# Mutating a minibinder against an HxlR family regulator

The target is an HxlR family transcriptional regulator from Bacillota.

Target sequence: MERNAASVRAADERLDALLGHRGAATVSLLFALSDGAKRFGVLRSQMGRMSQKTLVAELRALEQLGAVERIVFAEIPPRVEYSLTAAGEELVPLLRAVETWCARRTGRVE

Starting minibinder: MKNYNPKAQKILKKAKKVVKKYLPQLKSVTNEDEFFAFIYAFVPVDDSDHDDFVEIVKELFEEVQAA

Co-folded model of the target and the binder:
Amino acid sequence: MERNAASVRAADERLDALLGHRGAATVSLLFALSDGAKRFGVLRSQMGRMSQKTLVAELRALEQLGAVERIVFAEIPPRVEYSLTAAGEELVPLLRAVETWCARRTGRVE
Amino acid sequence: MKNYNPKAQKILKKAKKVVKKYLPQLKSVTNEDEFFAFIYAFVPVDDSDHDDFVEIVKELFEEVQAA
């Protein structure tokens, strides 16, 4: 294998779903799903200030990433639930570690 | 009846098909967010169509509630 000390690999573009301009909201959404599947209306209530449009966009991004799946129960009355995939479940502890790191930067000093 | 642009008219047509197909289920829904989530599961839209989609779903919800 030939050495290439000058080569720098760009970060994976899929990180944009997690770290883009709405990354904190996206991560919060993953955390909201960490204790089980939830209906859209429940997620909207739990996300507080997040508009319907923003929630839809974030859920779509997480579905495209493969971290969240939508499950439709066409029963009476119907249910539409969102839940973490296996990949999403793996991602949550990684994001919690990043959150912990962030908290240490904003902790009390002097 | 609102006059939708051609892209929104395609969305309306798809949403009406979903309502027709799942009418027994959708008649039982009293919460607008639940109705929205169900239609969206079959007719996903991008951000540029979101506002029109919301209006379409609201009109369909009201029609189903009145029936």

All structures and binding effects here are computed predictions, and none has been measured.

## Trial 1: Q25K/F42L

Honestly, the Q25K/F42L mutant looks like a big step backward in predicted binding from the starting design, our template. In binder helix 1, Q25 hydrogen-bonds to the backbone of target A74 and lies against E75, I76 and P78 in the same loop. Lysine keeps only I76 and P78. In helix 2, the smaller L42 loses phenylalanine's contact with target V72. Binder Y22, S28 and F38 also lose contacts, suggesting that the whole grip on this loop loosens.

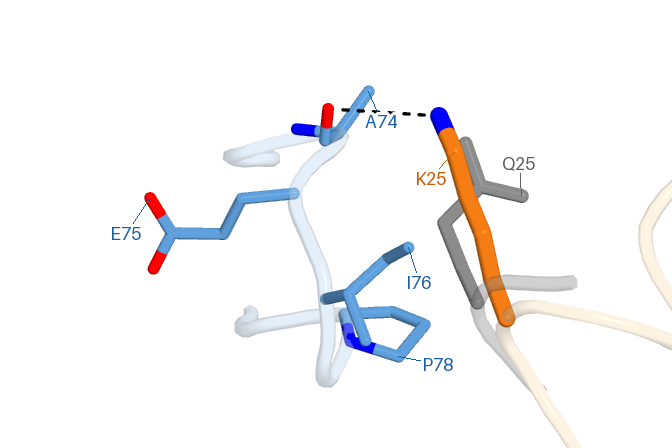
Q25K beside target A74, E75, I76 and P78, with the old side chain gray, the new one orange and target residues blue. These views use one predicted model apiece and draw its polar contacts as dashes; only those that persist from model to model count as bonds in the text.

## Trial 2: D33V/F38M/D46Y

Applied to this binder, D33V/F38M/D46Y is predicted to be highly detrimental, leaving no reliable binding mode. In helix 2, D33 touches target F40 and forms a salt bridge with R44, which valine cannot do. F38 covers a nonpolar patch of target V72, A74, P78 and V80. Either loss seems a likelier cause than replacing loop residue D46, which only grazes target R60.

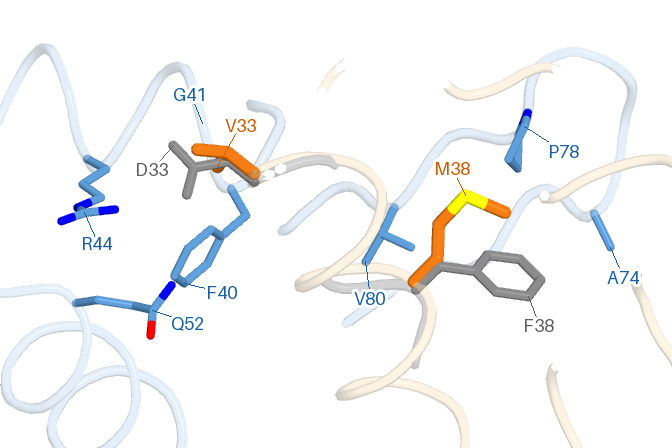
F38M and D33V laid onto the earlier pose, near target F40, R44, A74, P78 and V80.

## Trial 3: Q25N/D46P

Applied to the template, Q25N/D46P disfavors predicted binding. Asparagine keeps the amide but loses the hydrogen bond to target A74, perhaps because it is too short. P46 stays marginal, though proline could reshape its loop. Binder Y40 also loses its hydrogen bond to target R60, and S28 and A41 lose their packing.

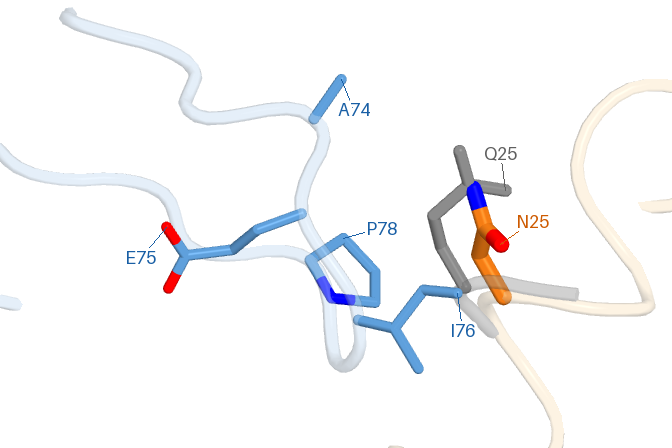
Q25N beside target A74, E75, I76 and P78.

## Trial 4: P24V/E34L

Next is P24V/E34L, and the predicted call is reduced binding. In helix 1, V24 makes fuller contact with target I76 than proline did. In helix 2, L34 meets target P78, whereas glutamate lay against R39. The new nonpolar contacts may not repay the loss of an acid beside that arginine.

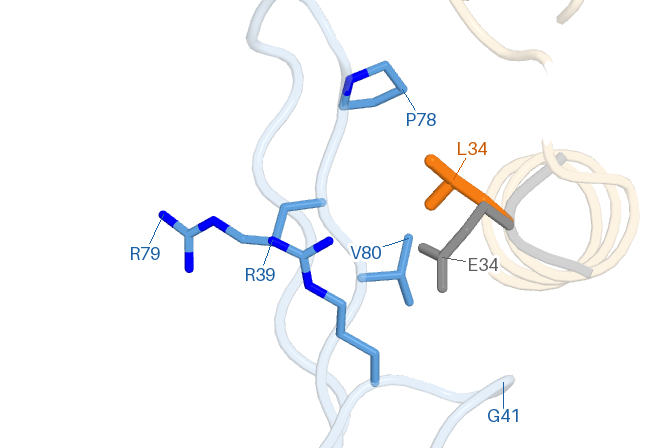
E34L among target R39, G41, P78 and V80.

## Trial 5: S28A/A37D

If the binder takes on S28A/A37D, its engagement with the target will likely be severely impaired. No dependable pose emerges. S28, in helix 1, rests on target P77, while A37, in helix 2, tucks against target F40 and V80. Pushing a charge into that greasy spot is the more plausible problem.

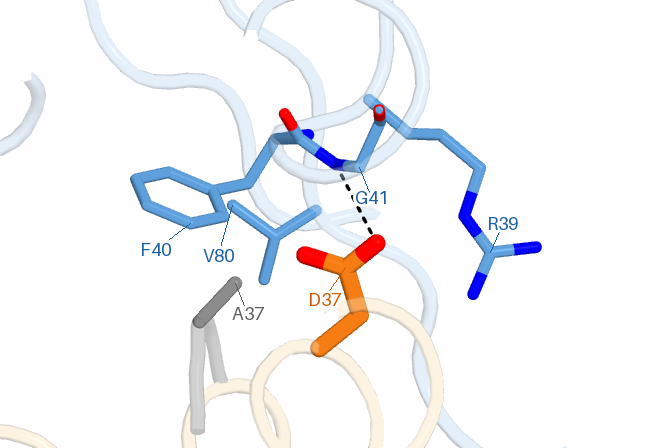
A37D near target F40 and V80.

## Trial 6: Q25F/S28I/A41D

Against the template, the Q25F/S28I/A41D variant loses heavily on predicted affinity, and its placement is uncertain. Phenylalanine cannot make Q25's hydrogen bond, and isoleucine adds branching beside target P77. In helix 2, A41 touches target R70, so aspartate might seem a natural partner, but any benefit is invisible in this combination.

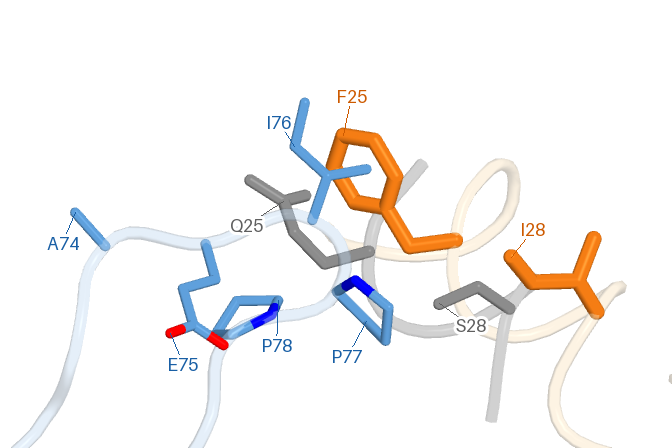
Q25F and S28I along target residues A74 to P78.

## Trial 7: D51E

Honestly, D51E looks like a wash for predicted binding. In helix 3, D51 has no consistent partner, and the longer glutamate reaches target K53 to form a salt bridge. Exposed ion pairs compete with water, which may be why this one buys nothing. The template stays.

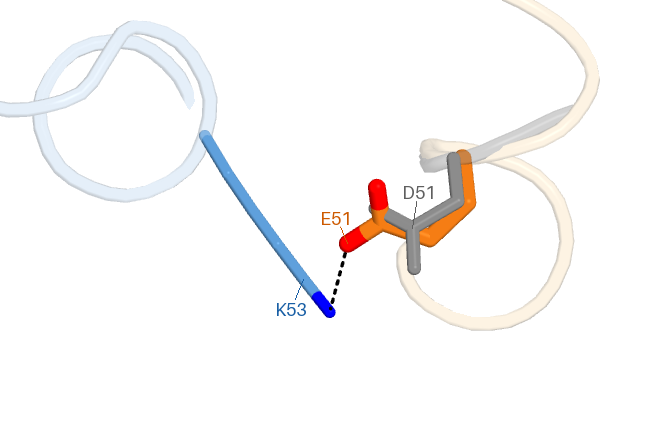
D51E beside target K53.

## Trial 8: Y22R/F36V

For this binder, Y22R/F36V is predicted to be detrimental. In helix 1, arginine gives up Y22's contact with target A74. In helix 2, F36 spans target F40, Q52 and V56, but valine reaches only F40, probably underfilling the site. The binder shifts, gaining hydrogen bonds to target Q52, E63 and R70 while its Q25 loses the bond to target A74.

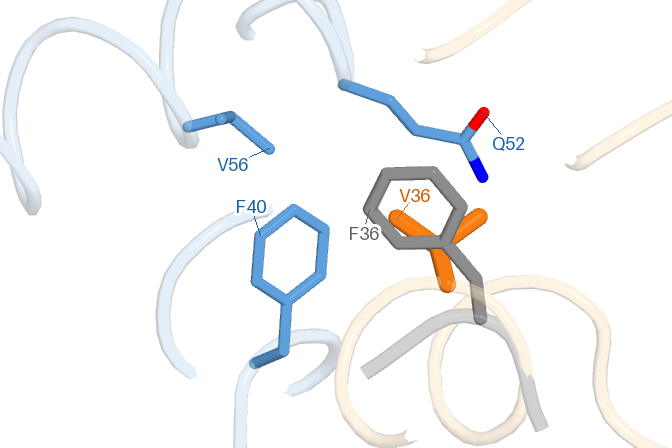
F36V beside target F40, Q52 and V56.

## Trial 9: A41D/H50D

Applied to the template, A41D/H50D strongly disfavors predicted binding. The complex has no trustworthy arrangement. In helix 3, H50 lies on target K53 and V56, and aspartate has no ring to cover them. Both mutations put acids near basic target residues, but the sites may value packing over charge.

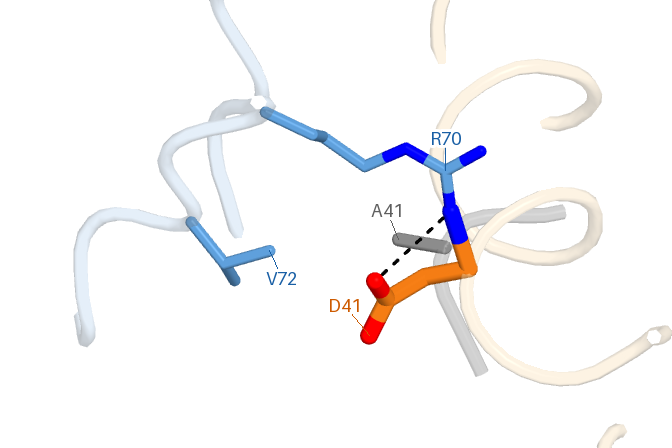
A41D near target R70 and V72.

## Trial 10: Q25L/A37K/F42H

For Q25L/A37K/F42H, the predicted call is sharply reduced binding, with no convincing pose. Leucine cannot hydrogen-bond to target A74, lysine brings bulk and charge toward target F40 and V80, and histidine offers target V72 a more polar ring. Any of these could be responsible.

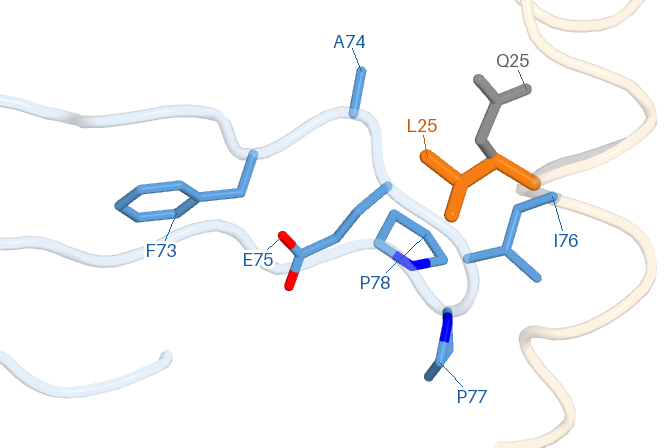
Q25L laid onto the earlier pose, beside target residues F73 to P78.

## Trial 11: Q25Y/D33Y

If the binder takes on Q25Y/D33Y, its engagement will likely be badly impaired. It finds no clear docking position. Bulky rings replace the partners of the target's A74 backbone and R44, and tyrosine's hydroxyl is probably a poor substitute for a well-placed amide or carboxylate.

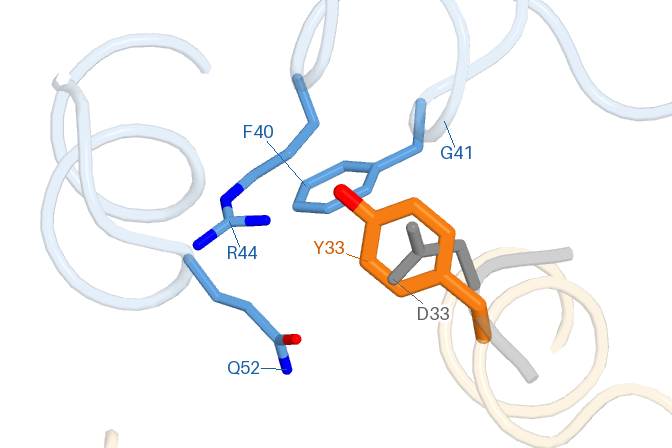
D33Y among target F40, G41, R44 and Q52.

## Trial 12: P24V/D33R/D47S

Against the template, P24V/D33R/D47S loses by a wide margin on predicted affinity. The salt bridges from D33 to target R44 and from helix 3's D47 to target R60 disappear, and R33 may repel R44. The binder moves, none of the new side chains holds a contact, and its Q25 loses the bond to target A74.

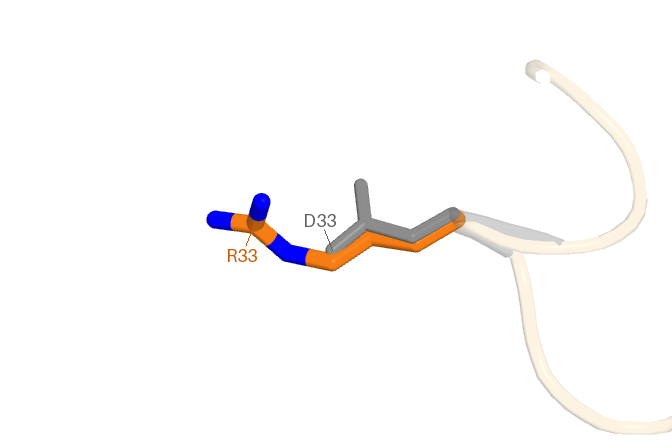
D33R with the old binder laid onto the new pose, where no target residue is close enough to draw.

## Trial 13: S28R/V54Q

Honestly, S28R/V54Q looks like an improvement in predicted binding. R28 keeps serine's contact with target P77 and adds I76, plausibly using its long hydrocarbon stem. In helix 3, V54 only brushed target Q52, whereas Q54 rests against it and forms a hydrogen bond. Either could supply the gain, and both enter the template.

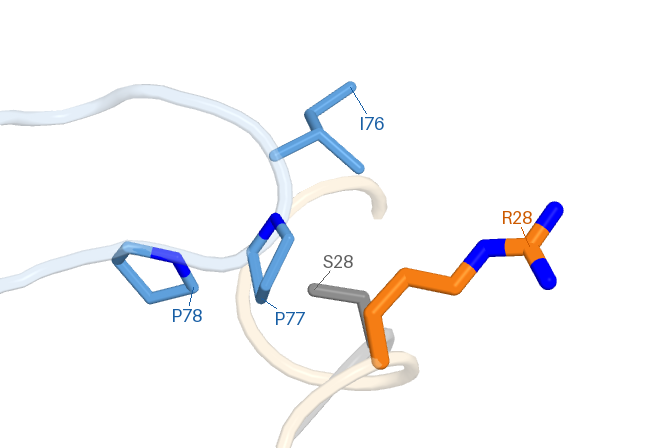
S28R beside target I76, P77 and P78.

## Trial 14: K2R/N31D/H50F

Applied to this binder, K2R/N31D/H50F is predicted to be beneficial, and all three mutations carry forward. Loop positions 2 and 31 stay off the interface. F50 gives up histidine's hydrogen bond to target Q52 but still covers Q52, K53 and V56, which may suit a nonpolar ring. Binder D33 gains a hydrogen bond to target Q52, while binder Q54 loses its packing there. No mutation can be credited alone.

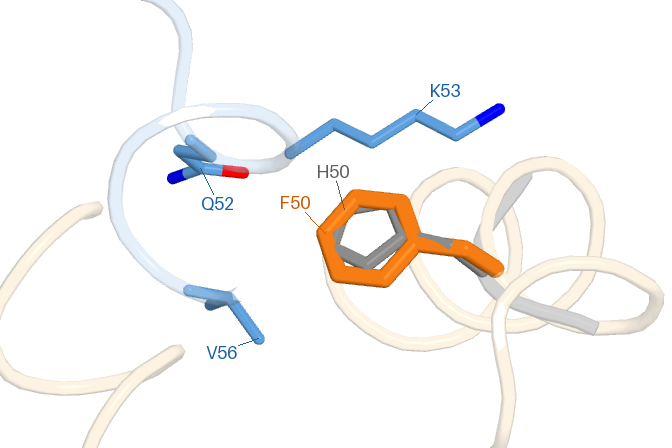
H50F against target Q52, K53 and V56.

## Trial 15: E34Q/D51E/Q54V

Applied to the new template, E34Q/D51E/Q54V strongly disfavors predicted binding and leaves the pose unresolved. Q34 removes the negative charge beside target R39, and V54 cannot hydrogen-bond to target Q52. D51 now pairs with target K53, but D51E was neutral earlier, so suspicion falls on the other two.

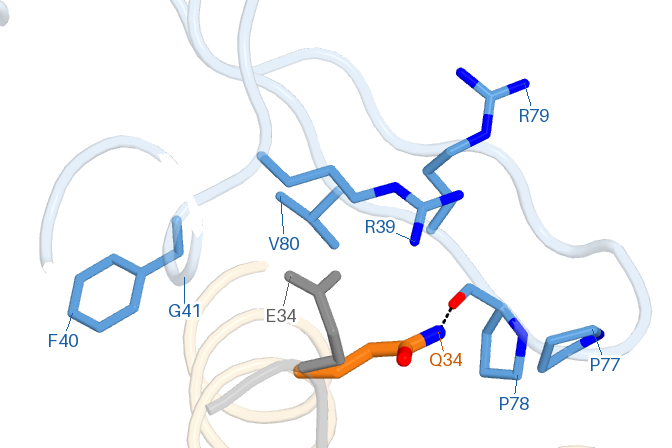
E34Q near target R39, F40, G41 and P78.

## Trial 16: Y40V/A41V

With Y40V/A41V, the predicted call is reduced binding. In helix 2, Y40 lies on target V56 and hydrogen-bonds to R60, and valine does neither. V41 keeps target R70 and adds V72 and V80, but binder F42 loses V72 and binder Y22 loses target A74. The extra bulk may simply displace existing contacts.

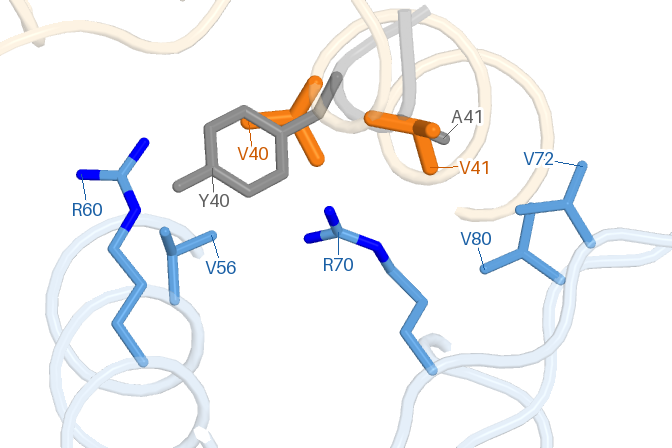
Y40V and A41V facing target V56, R60, R70, V72 and V80.

## Trial 17: D33N/A37N/A41G

If the binder takes on D33N/A37N/A41G, its engagement will likely be greatly impaired. No credible pose remains. D33 now touches target F40, G41, R44 and Q52, and asparagine removes the charge for the R44 salt bridge. N37 brings polarity to target F40 and V80, while G41 in the binder may destabilize helix 2.

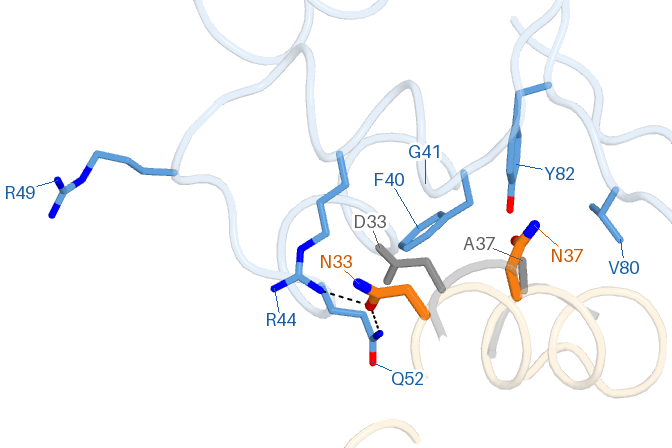
D33N and A37N near target F40, R44, Q52 and V80.

## Trial 18: F36M

Against the template, F36M wins on predicted affinity and is kept. Methionine meets the same target residues as phenylalanine, F40, Q52 and V56, so the contacts alone don't explain the gain. Its flexible chain may fit more comfortably while keeping the reach that valine lacked.

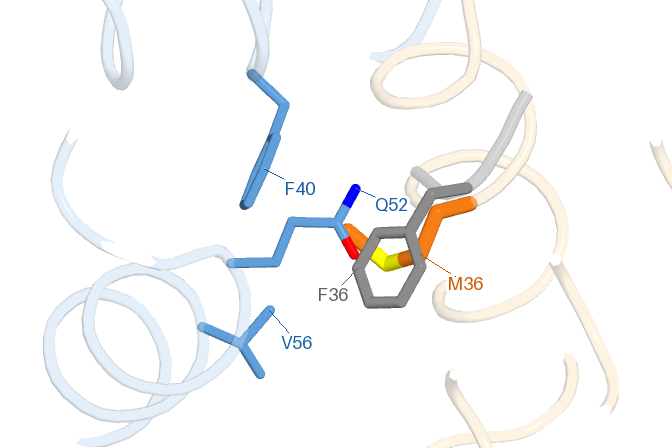
F36M against target F40, Q52 and V56.

## What this target wants

The best design carries K2R/S28R/N31D/F36M/H50F/V54Q. It is predicted to bind far better than the start, with a confidently modelled interface.

Final sequence: MRNYNPKAQKILKKAKKVVKKYLPQLKRVTDEDEFMAFIYAFVPVDDSDFDDFQEIVKELFEEVQAA

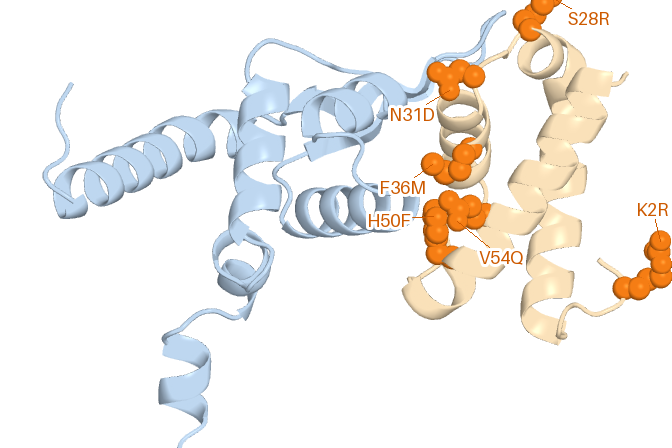
The final complex, with the target pale blue, the binder pale orange and side chains that differ from the start as orange spheres.

The predictions favor a nonpolar center on binder helix 2: flexible M36 against target F40 and V56, small A37 against F40 and V80, and aromatic F38 and F42 over the patch around V72. Binder Y40 adds packing and a hydrogen bond to target R60.

Around that center, they favor acids at binder positions 33, 34 and 47, facing target R44, R39 and R60. Along the target loop from A74 to P78, they favor binder Y22, Q25 for its backbone hydrogen bond, and the long R28. On helix 3, they favor a ring at 50 and an amide at 54, both meeting target Q52.

The predictions argue against replacing binder Q25, D33 or A41, putting polar side chains at 37, and shrinking 36 or 40 to valine. Most of these changes came in combinations, so their individual costs remain uncertain.